Target, Killer suppression protein HigA from Bacillota (the sequence may be one domain of it): MVVVGYGNNRTKKLCSDYKQARKLLGDLAAEKLFAALNFIENASTLNDVACFPAYHLHQLLGTQKDHFALDLGRKLGYRMTIKPDPPLSREDNNLDFNSKCSKVKCIIVVEVSNHYE

Starting binder, an antibody Fv with a heavy and a light variable domain: VH: DVQLVESGGGLVQPGGSRKLSCAASGFTVSSYFMHWVRQAPEMGLEWVAYISPGSSSIYYGDTVKGRFTISRDNPKNTLFLQMTSLRSEDTAMYYCARLYVEGTLVTFAFAYWGQGTSVTVSS VL: NIMLTQSPSSLAVSAGERVTMSCKSTQSLDEGTRLMLSLAWYQQKPGQSPKLLIYWISRRFSGVPDRFTGSGSGTDFTLTINSVQPEDLAVYYCHQGKKPSTFGGGTKLEIK

Computed backbone of the complex, before any changes:
């Protein structure tokens, strides 16, 4: 199972309190967020998420290149930004995407944000 | 259209083994959580096992852990349940099931069930 | 493990009557947890496989008649059939999807 941690108390509360998530994100985004968290917690590695095309799991660029993102719904524009814990080694970061994701058994949720922010 | 068809049931002696199959059509088995659920005669439903997309996560119910093995053959789009050390309490109708999924919404509710295959464990 | 207790175990009513059945969980399914997304109700008619009626506590699955409604929060959940029809003869199960996934013992509905 993938272990899910949180980068700060605001993100932890958002991802753990459905009423709070609905208040802050609206009903649809809160549903998608919690469904994604349930999916990740039922995975043994991040590769299970990579194998589910609807999430479009991908590695971010630039200053966030140690981070990954997944889509919470095309129309909503929200995404979940996560990072591996521990961080991927230099060698593991050179692997193909699915092999890379298979190394990840613990993630930290960094933020849940509008896709275009 | 999603279809699930179980096979491989029948009569087996206590301590015996049996391998159940679930042939899937209308979707790719390797892209979904796949489940086995059973129902003993005149009893309720009992969840048996699941296998995650990519087969990296496998879980068993406490009553079958160590005796049953869930697997799949992706080229054949088929799910399996290998049962060993069978006991009388394993007598049941065995269903394969798939979750309802809408885009990124995975509900963990079983929208798709096969017709079931019956396993009877008796001397 | 989260256990689900359904009541009553059986009941018989006349067509057109309103029926309410209960599902109680040993843990809260909606407060401070992500488990609320897993509560579902199924109908199993004699000789048939189970069919999904309600998911996410109160959301009707496609093709399910409006007479079926789900509700509840915390540890207490209900399935209501507003005007029972003869074809509603079945056993009804509640279900939660957190590992290990569990079902209630069922409520058998008979039509007089």
């Amino acid at each position: 199972m993938v272990v899910v941690g949180y980068g700060n108390n605001r993100t932890k509360k958002l991802c753990s309190d459905y009423k709070q998530a609905r208040k802050l994100l609206g009903d649809l985004a809160a549903e998608k967020l919690f469904a994604a968290l349930n999916f990740i917690e039922n995975a043994s590695t991040l590769n299970d998420v990579a194998c589910f095309p609807a999430y479009h799991l991908h590695q971010l660029l630039g200053t966030q290149k140690d981070h990954f993102a997944l889509d919470l719904g095309r129309k909503l524009g929200y995404r979940m930004t996560i990072k591996p814990d521990p961080p991927l080694s230099r060698e593991d970061n050179n692997l193909d995407f699915n092999s890379k994701c298979s190394k990840v058994k613990c993630i930290i949720v960094v933020e849940v944000s509008n896709h275009y922010e | 259209d999603v279809q699930l068809v179980e096979s491989g049931g029948g009569l087996v002696q206590p301590g015996g083994s049996r391998k159940l199959s679930c042939a899937a059509s209308g979707f790719t088995v390797s892209s979904y959580f796949m489940h086995w659920v059973r129902q003993a005669p005149e009893m309720g439903l009992e969840w048996v096992a699941y296998i995650s997309p990519g087969s990296s996560s496998i879980y068993y119910g406490d009553t079958v852990k160590g005796r049953f093995t869930i697997s799949r053959d992706n080229p054949k789009n088929t799910l399996f349940l290998q049962m060993t050390s069978l006991r009388s309490e394993d007598t049941a109708m065995y269903y394969c099931a798939r979750l309802y999924v809408e885009g990124t919404l995975v509900t963990f509710a079983f929208a798709y069930w096969g017709q079931g295959t019956s396993v009877t464990v008796s001397s | 493990n989260i256990m689900l207790t359904q009541s009553p175990s059986s009941l018989a009513v006349s067509a057109g009557e309103r029926v309410t059945m209960s599902c109680k969980s040993t843990q809260s399914l909606d407060e401070g947890t992500r488990l609320m997304l897993s509560l579902a109700w199924y109908q199993q008619k004699p000789g048939q496989s189970p069919k999904l009626l309600i998911y996410w506590i109160s959301r009707r699955f496609s093709g399910v008649p409006d007479r079926f409604t789900g509700s509840g929060s915390g540890t207490d959940f209900t399935l209501t059939i507003n005007s029972v029809q003869p074809e509603d003869l079945a056993v009804y199960y509640c279900h939660q999807g957190k590992k290990p996934s569990t079902f209630g013992g069922g409520t058998k509905l008979e039509i007089k």

Residues are numbered sequentially along each chain as shown, not by an antibody numbering scheme. Nobody has measured binding here: the structures and the outcomes alike are computed by a structure prediction model.

The modelled site is mostly helical and mixes two characters. Greasy and aromatic target residues (F34, L37, F39, F52) sit among acidic ones (E31, E41, D48), with polar N38, N42 and N47 nearby. In the starting design, the heavy chain covers F39 and F52 with F33, V101, V106 and F108, while T104 bonds to Y55 and L72, and S52 and S56 bond to D48. The light chain brings positive charge: R34 pairs with the target's E41 and R59 with its E31. Light M36, L37 and W56 add packing around Y18, F34 and E31.

Each round below makes one or two replacements in the best design so far.

## Round 1: heavy G54A/S56G

Problem: Both positions are in CDR-H2, near the target's D48. What happens if the small residues trade character, with G54 gaining a methyl group and S56 losing its hydroxyl?

Solution: Computed binding stays about level, and the starting design is kept. S56 gives up its hydrogen bond to the target's D48, and G56 only grazes that residue. A54 makes slight contact with C51, where G54 had no steady contact. The hydrogen bond probably contributes little here, though the paired replacements could also be offsetting each other.

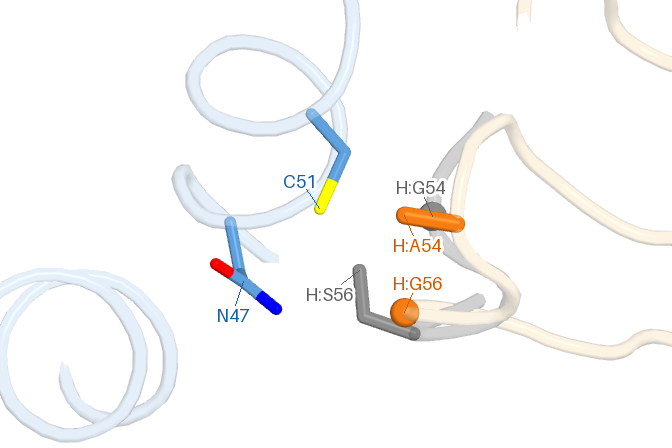
Heavy G54A/S56G near the target's N47 and C51, with the old binder laid onto the new pose; old side chains are gray, new ones orange and target residues blue. Each close-up shows one of several predicted models, with close polar atoms joined by dashes; the text goes by what most predictions agree on, which may be fewer bonds.

## Round 2: light G32S

Problem: Light G32 is in CDR-L1, at the edge of the site. Does a small polar side chain find anything to do there?

Solution: No real change is expected, so the starting design stays. Both G32 and S32 touch the target's S16 only lightly. The neighbouring light E31 now packs against Y18, but that gain doesn't move the prediction.

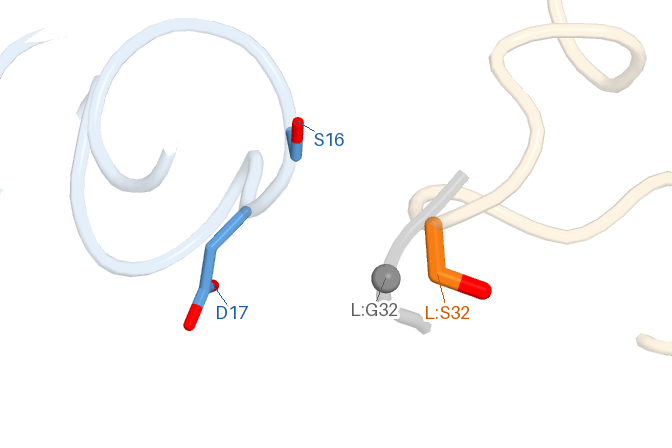
Light G32S beside the target's S16 and D17.

## Round 3: light E31S

Problem: Light E31 is an acidic CDR-L1 residue facing a target with several acids of its own. Does swapping it for neutral serine help?

Solution: The replacement comes out even, and the starting design is still the best design so far. Neither E31 nor S31 holds a steady contact with the target, which fits the flat result. Light K99 gains a hydrogen bond to the backbone of N42, with no visible benefit.

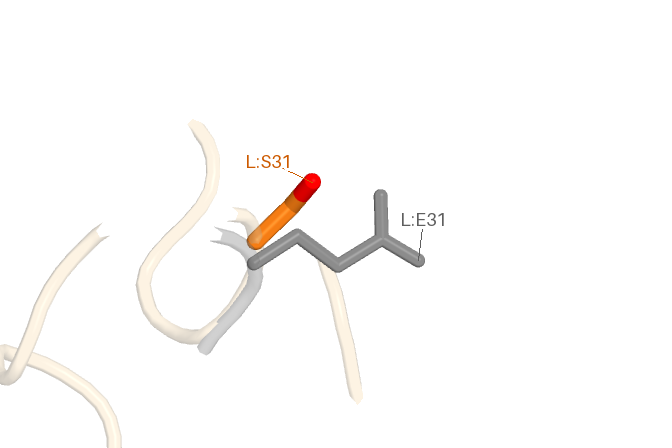
Light E31S, with the old binder laid onto the new pose; no target residue is close enough to be drawn.

## Round 4: heavy S56Q

Problem: Heavy S56 in CDR-H2 returns, this time with a longer side chain that keeps its polarity. Can glutamine reach more of the target?

Solution: It can, but computed binding barely moves, and the starting design is kept. S56 bonds to the target's D48; Q56 bonds to N47 instead and also packs against N98. One polar contact seems to replace another, at little net gain.

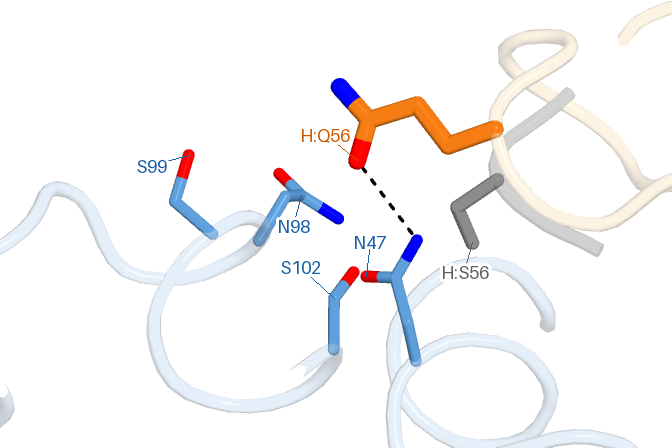
Heavy S56Q near the target's N47, N98, S99 and S102, with the old binder laid onto the new pose.

## Round 5: light L37F/K98R

Problem: Light L37 in CDR-L1 lies against the helices, and light K98 is in CDR-L3. What do an aromatic ring at the first and arginine at the second do together?

Solution: Computed binding goes up, and this pair is carried forward. L37 packs only on the target's F34. F37 covers Y18, F34 and N38, and its backbone bonds to N38. K98 has no steady contact, whereas R98 bonds to N38, forms a salt bridge with E41 and packs on N42. Light K99 loses its packing on M1. A larger aromatic surface and a charge match with E41 are both plausible reasons, but the two replacements arrive together, so neither can claim the gain.

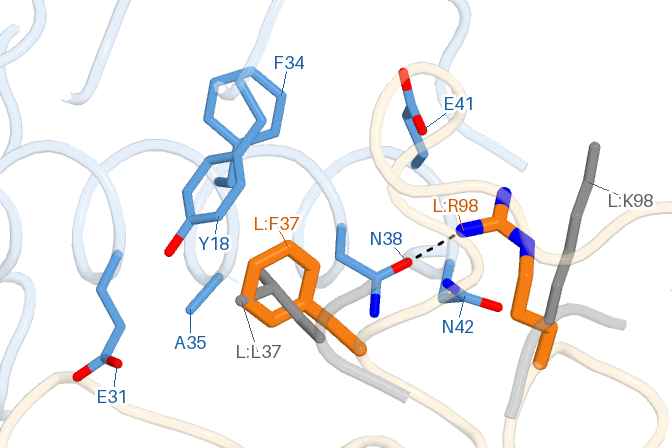
Light L37F/K98R among the target's Y18, E31, F34, A35, N38, E41 and N42.

## Round 6: light G32P/R34K

Problem: Both residues are in CDR-L1. Will the loop accept a rigid proline at 32, and can lysine stand in for arginine at 34, where the positive charge is kept?

Solution: The pair is expected to hurt, so the round 5 design stays in front. P32 does pack on the target's Y18. But R34 had bonded to Y6 and the backbone of C15, paired with E41 and packed on L37 and N38, while K34 merely brushes N38. The whole pose also shifts, trading several heavy-chain contacts for others. The loss of arginine's many contacts is a likely cause, though proline's share can't be separated.

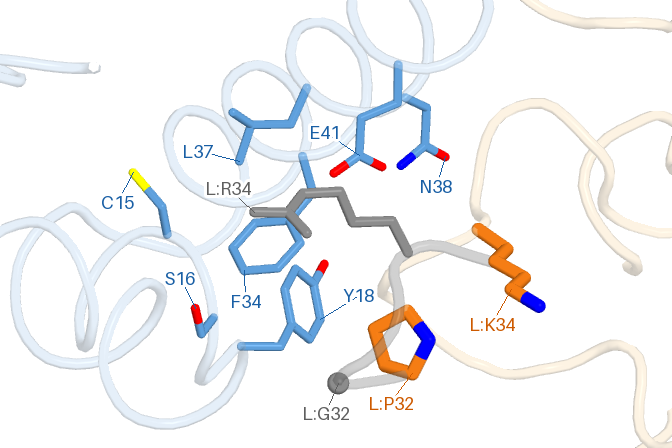
Light G32P/R34K with the target's C15, S16, Y18, F34, L37, N38 and E41.

## Round 7: heavy F108Y

Problem: Heavy F108 in CDR-H3 sits where greasy F39 meets polar N38 and N42. Is a ring with a hydroxyl better suited than a plain one?

Solution: Yes, according to the model: computed binding goes up, and Y108 becomes part of the best design so far. F108 packs on the target's N38, F39 and N42; Y108 keeps F39 and N42 but lets go of N38. Elsewhere, heavy S56 now bonds to D48 and packs on N47 and C51, while heavy F33 loses its packing on D48. Tyrosine's mix of ring and polar group may suit this mixed surface, although no new hydrogen bond from Y108 appears.

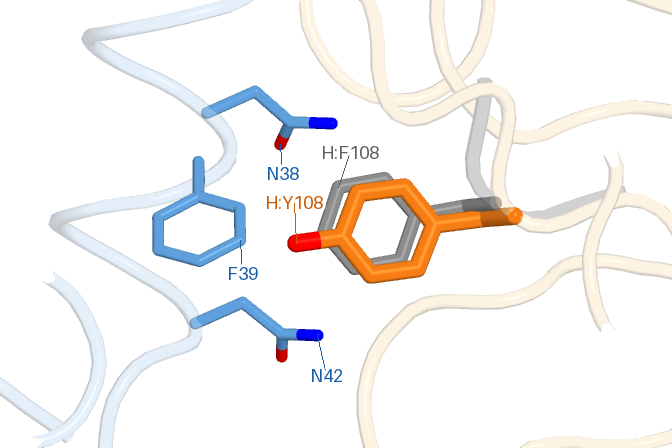
Heavy F108Y against the target's N38, F39 and N42.

## Round 8: heavy Y108M

Problem: The same CDR-H3 position again. Can a flexible, greasy methionine do the work of the aromatic ring?

Solution: Computed binding goes down sharply, and Y108 stays. M108 packs on the target's N38 and F39 but loses N42. Heavy S56 also drops its packing on N47 and C51, while heavy S52 picks up a hydrogen bond to D48. Since M108 still covers F39, the likeliest lack is the aromatic ring itself.

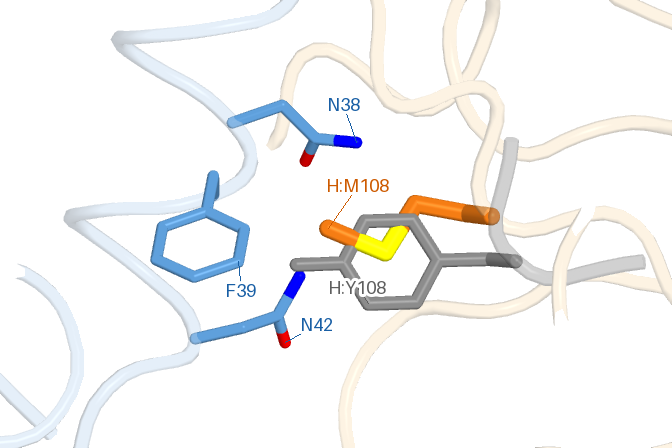
Heavy Y108M against the target's N38, F39 and N42.

## Round 9: heavy G54S

Problem: Heavy G54 in CDR-H2 has no side chain. Would a hydroxyl give this position a role?

Solution: The replacement is expected to hurt, and G54 is retained. S54 gains only a faint touch on the target's C51, where G54 had no steady contact. Meanwhile its neighbour S56 loses the bond to D48 and its packing on N47 and C51. The added side chain may disturb contacts nearby while offering little of its own.

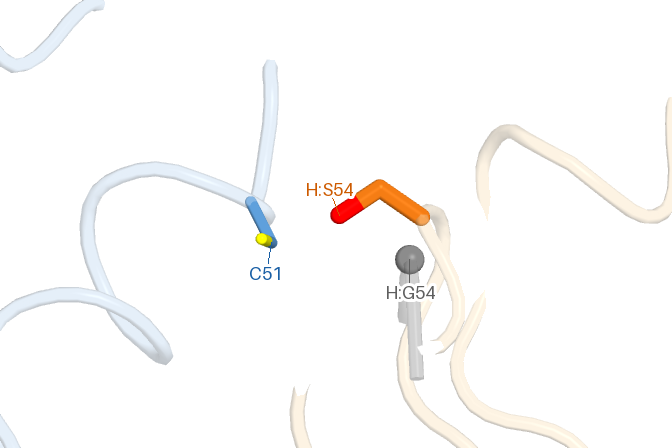
Heavy G54S near the target's C51.

## Round 10: heavy F110M/light G32S

Problem: Heavy F110 is in CDR-H3, and light G32 comes up again. Does changing these two residues, neither in steady contact with the target, matter?

Solution: Computed binding goes down, so neither replacement is kept. M110 and S32 make no steady contact either. The differences lie elsewhere: light E31 packs on the target's Y18, but light F37 loses N38, light K99 loses its hydrogen bond to S44, and heavy S56 loses C51. This pairing alone can't say which replacement is responsible.

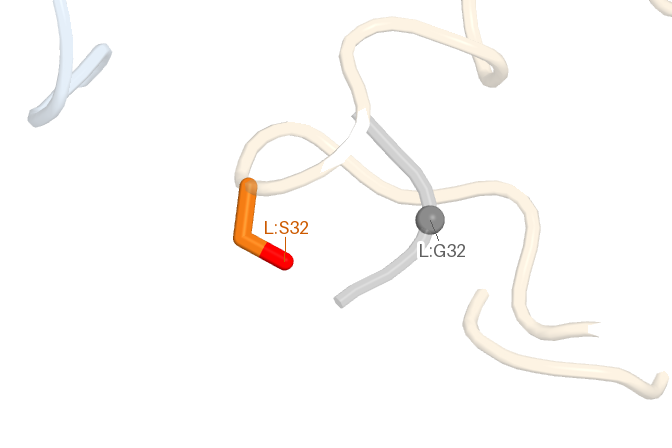
Light G32S from the F110M/G32S pair, with the old binder laid onto the new pose; no target residue is close enough to be drawn.

## Round 11: light G32S

Problem: What does the serine in CDR-L1 do by itself, now that F37, R98 and Y108 are in place?

Solution: It is expected to hurt, and G32 remains. S32 only skims the target's S16. Light E31 gains packing on Y18, but light F37 loses N38 and heavy S56 loses N47 and C51. The same replacement was neutral in the starting design, so its cost seems to depend on the surroundings, perhaps on F37 in the same loop.

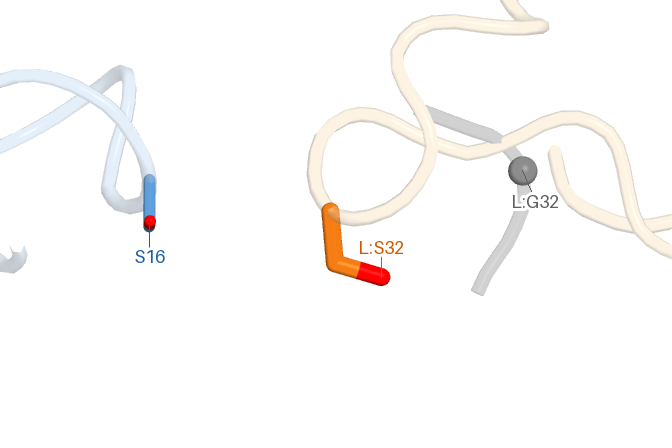
Light G32S near the target's S16, with the old binder laid onto the new pose.

## Round 12: heavy S52D/light R59D

Problem: Heavy S52 is in CDR-H2 near the target's D48, and light R59 is in CDR-L2 near E31. What if both become aspartate?

Solution: Computed binding falls a long way, and the best design so far is unchanged. D52 packs on D48, placing two negative charges close together, where S52 made only light contact. R59 had a salt bridge with E31; D59 has no steady contact at all. Charge explains both losses well, but the pair doesn't show which costs more.

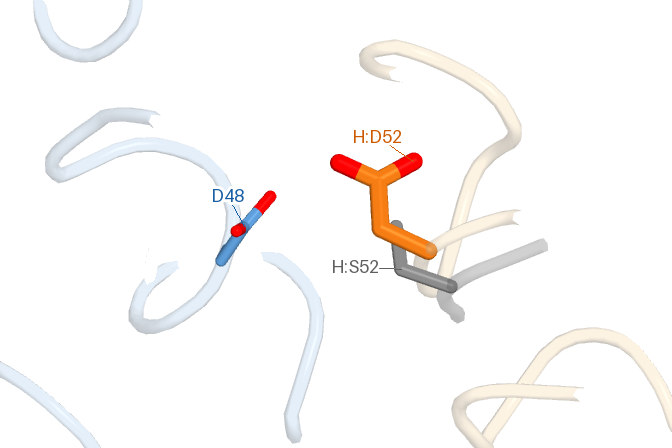
Heavy S52D from the S52D/R59D pair, beside the target's D48.

## Round 13: light R98N

Problem: Light R98 came in alongside F37. Can a short, neutral asparagine replace it in CDR-L3?

Solution: Computed binding goes down, and R98 stays. In the current pose R98 only lightly touches the target's M1, N38, E41 and N42, while N98 makes a hydrogen bond to N42. That one bond doesn't make up for the arginine, perhaps because the positive charge near E41 is gone.

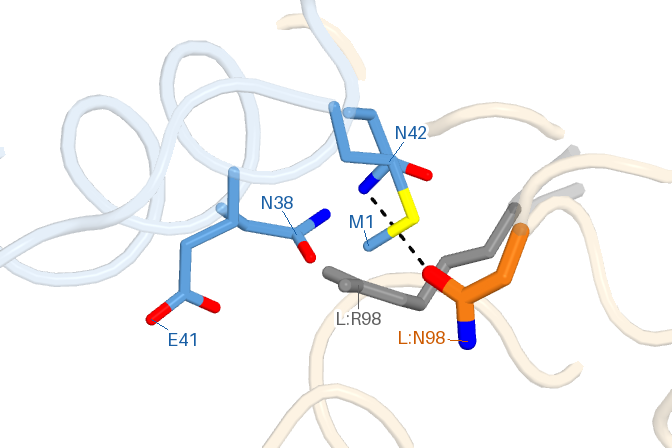
Light R98N near the target's M1, N38, E41 and N42.

## Round 14: heavy L105Q/light K99I

Problem: Here a greasy CDR-H3 residue turns polar while a charged CDR-L3 residue turns greasy. Does the interface tolerate the exchange?

Solution: The prediction is a near tie, so the best design so far stands. L105 packs on the target's K32; Q105 keeps that, adds A35 and bonds to E31. I99 keeps K99's packing on M1 and backbone bond to N42 but loses the bond to S44. Heavy T104 also loses its contacts with Y55 and its bond to L72, while heavy Y59 and light S38 gain contacts with M1 and N38. Gains and losses may simply cancel.

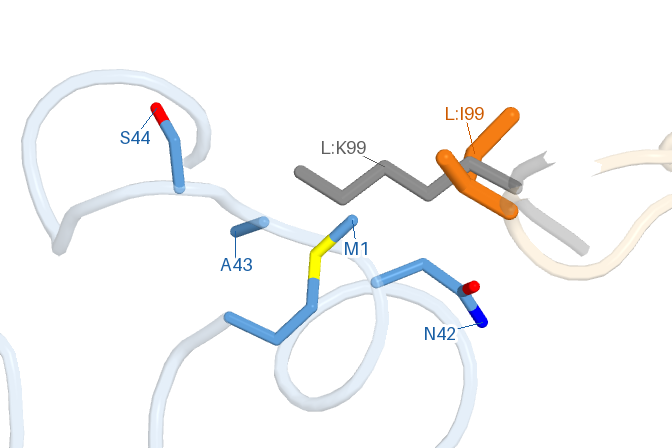
Light K99I from the L105Q/K99I pair, near the target's M1, N42, A43 and S44.

## The final design

The overall best is the round 7 design, which carries light L37F/K98R and heavy F108Y. Its computed binding is far better than the starting design's.

Final binder: VH: DVQLVESGGGLVQPGGSRKLSCAASGFTVSSYFMHWVRQAPEMGLEWVAYISPGSSSIYYGDTVKGRFTISRDNPKNTLFLQMTSLRSEDTAMYYCARLYVEGTLVTYAFAYWGQGTSVTVSS VL: NIMLTQSPSSLAVSAGERVTMSCKSTQSLDEGTRLMFSLAWYQQKPGQSPKLLIYWISRRFSGVPDRFTGSGSGTDFTLTINSVQPEDLAVYYCHQGRKPSTFGGGTKLEIK

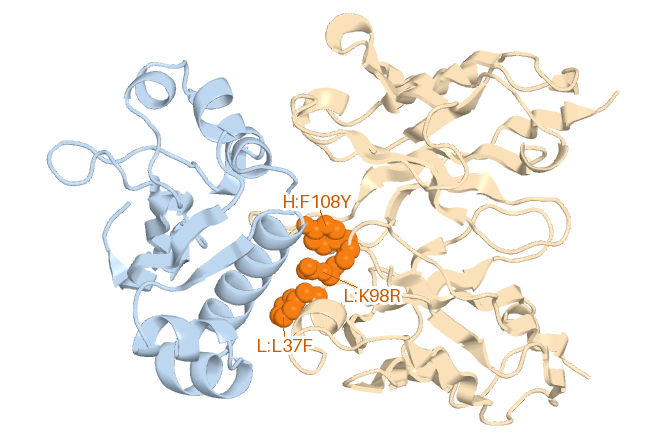
The whole final complex, with the target in pale blue, the binder in pale orange and the side chains that differ from the start as orange spheres.

## What this target wants from a binder

The predictions favor an aromatic side chain at heavy 108, against the target's F39 and N42: tyrosine ranks above phenylalanine, and methionine is much worse. At light 37 they favor phenylalanine over leucine against Y18, F34 and N38, though only in company with R98. At light 98, arginine is preferred to asparagine; its edge over lysine was never tested alone.

Positive charge suits the acidic patches. Light R34 and R59 pair with E41 and E31, and both rounds that replaced them did worse, although each included a second replacement. Adding negative charge near D48 or E31 looks like something to avoid.

Glycine is the safer choice at light 32 and heavy 54, where added side chains bring no predicted gain and serine hurts in the improved design. Heavy 56 and light 31 tolerated change in the starting design, and heavy 105 and light 99 tolerated a joint change later. Heavy F33, V101, T104 and V106 and light M36 and W56 also line the modelled interface, but none was replaced, so their importance remains an inference from contacts.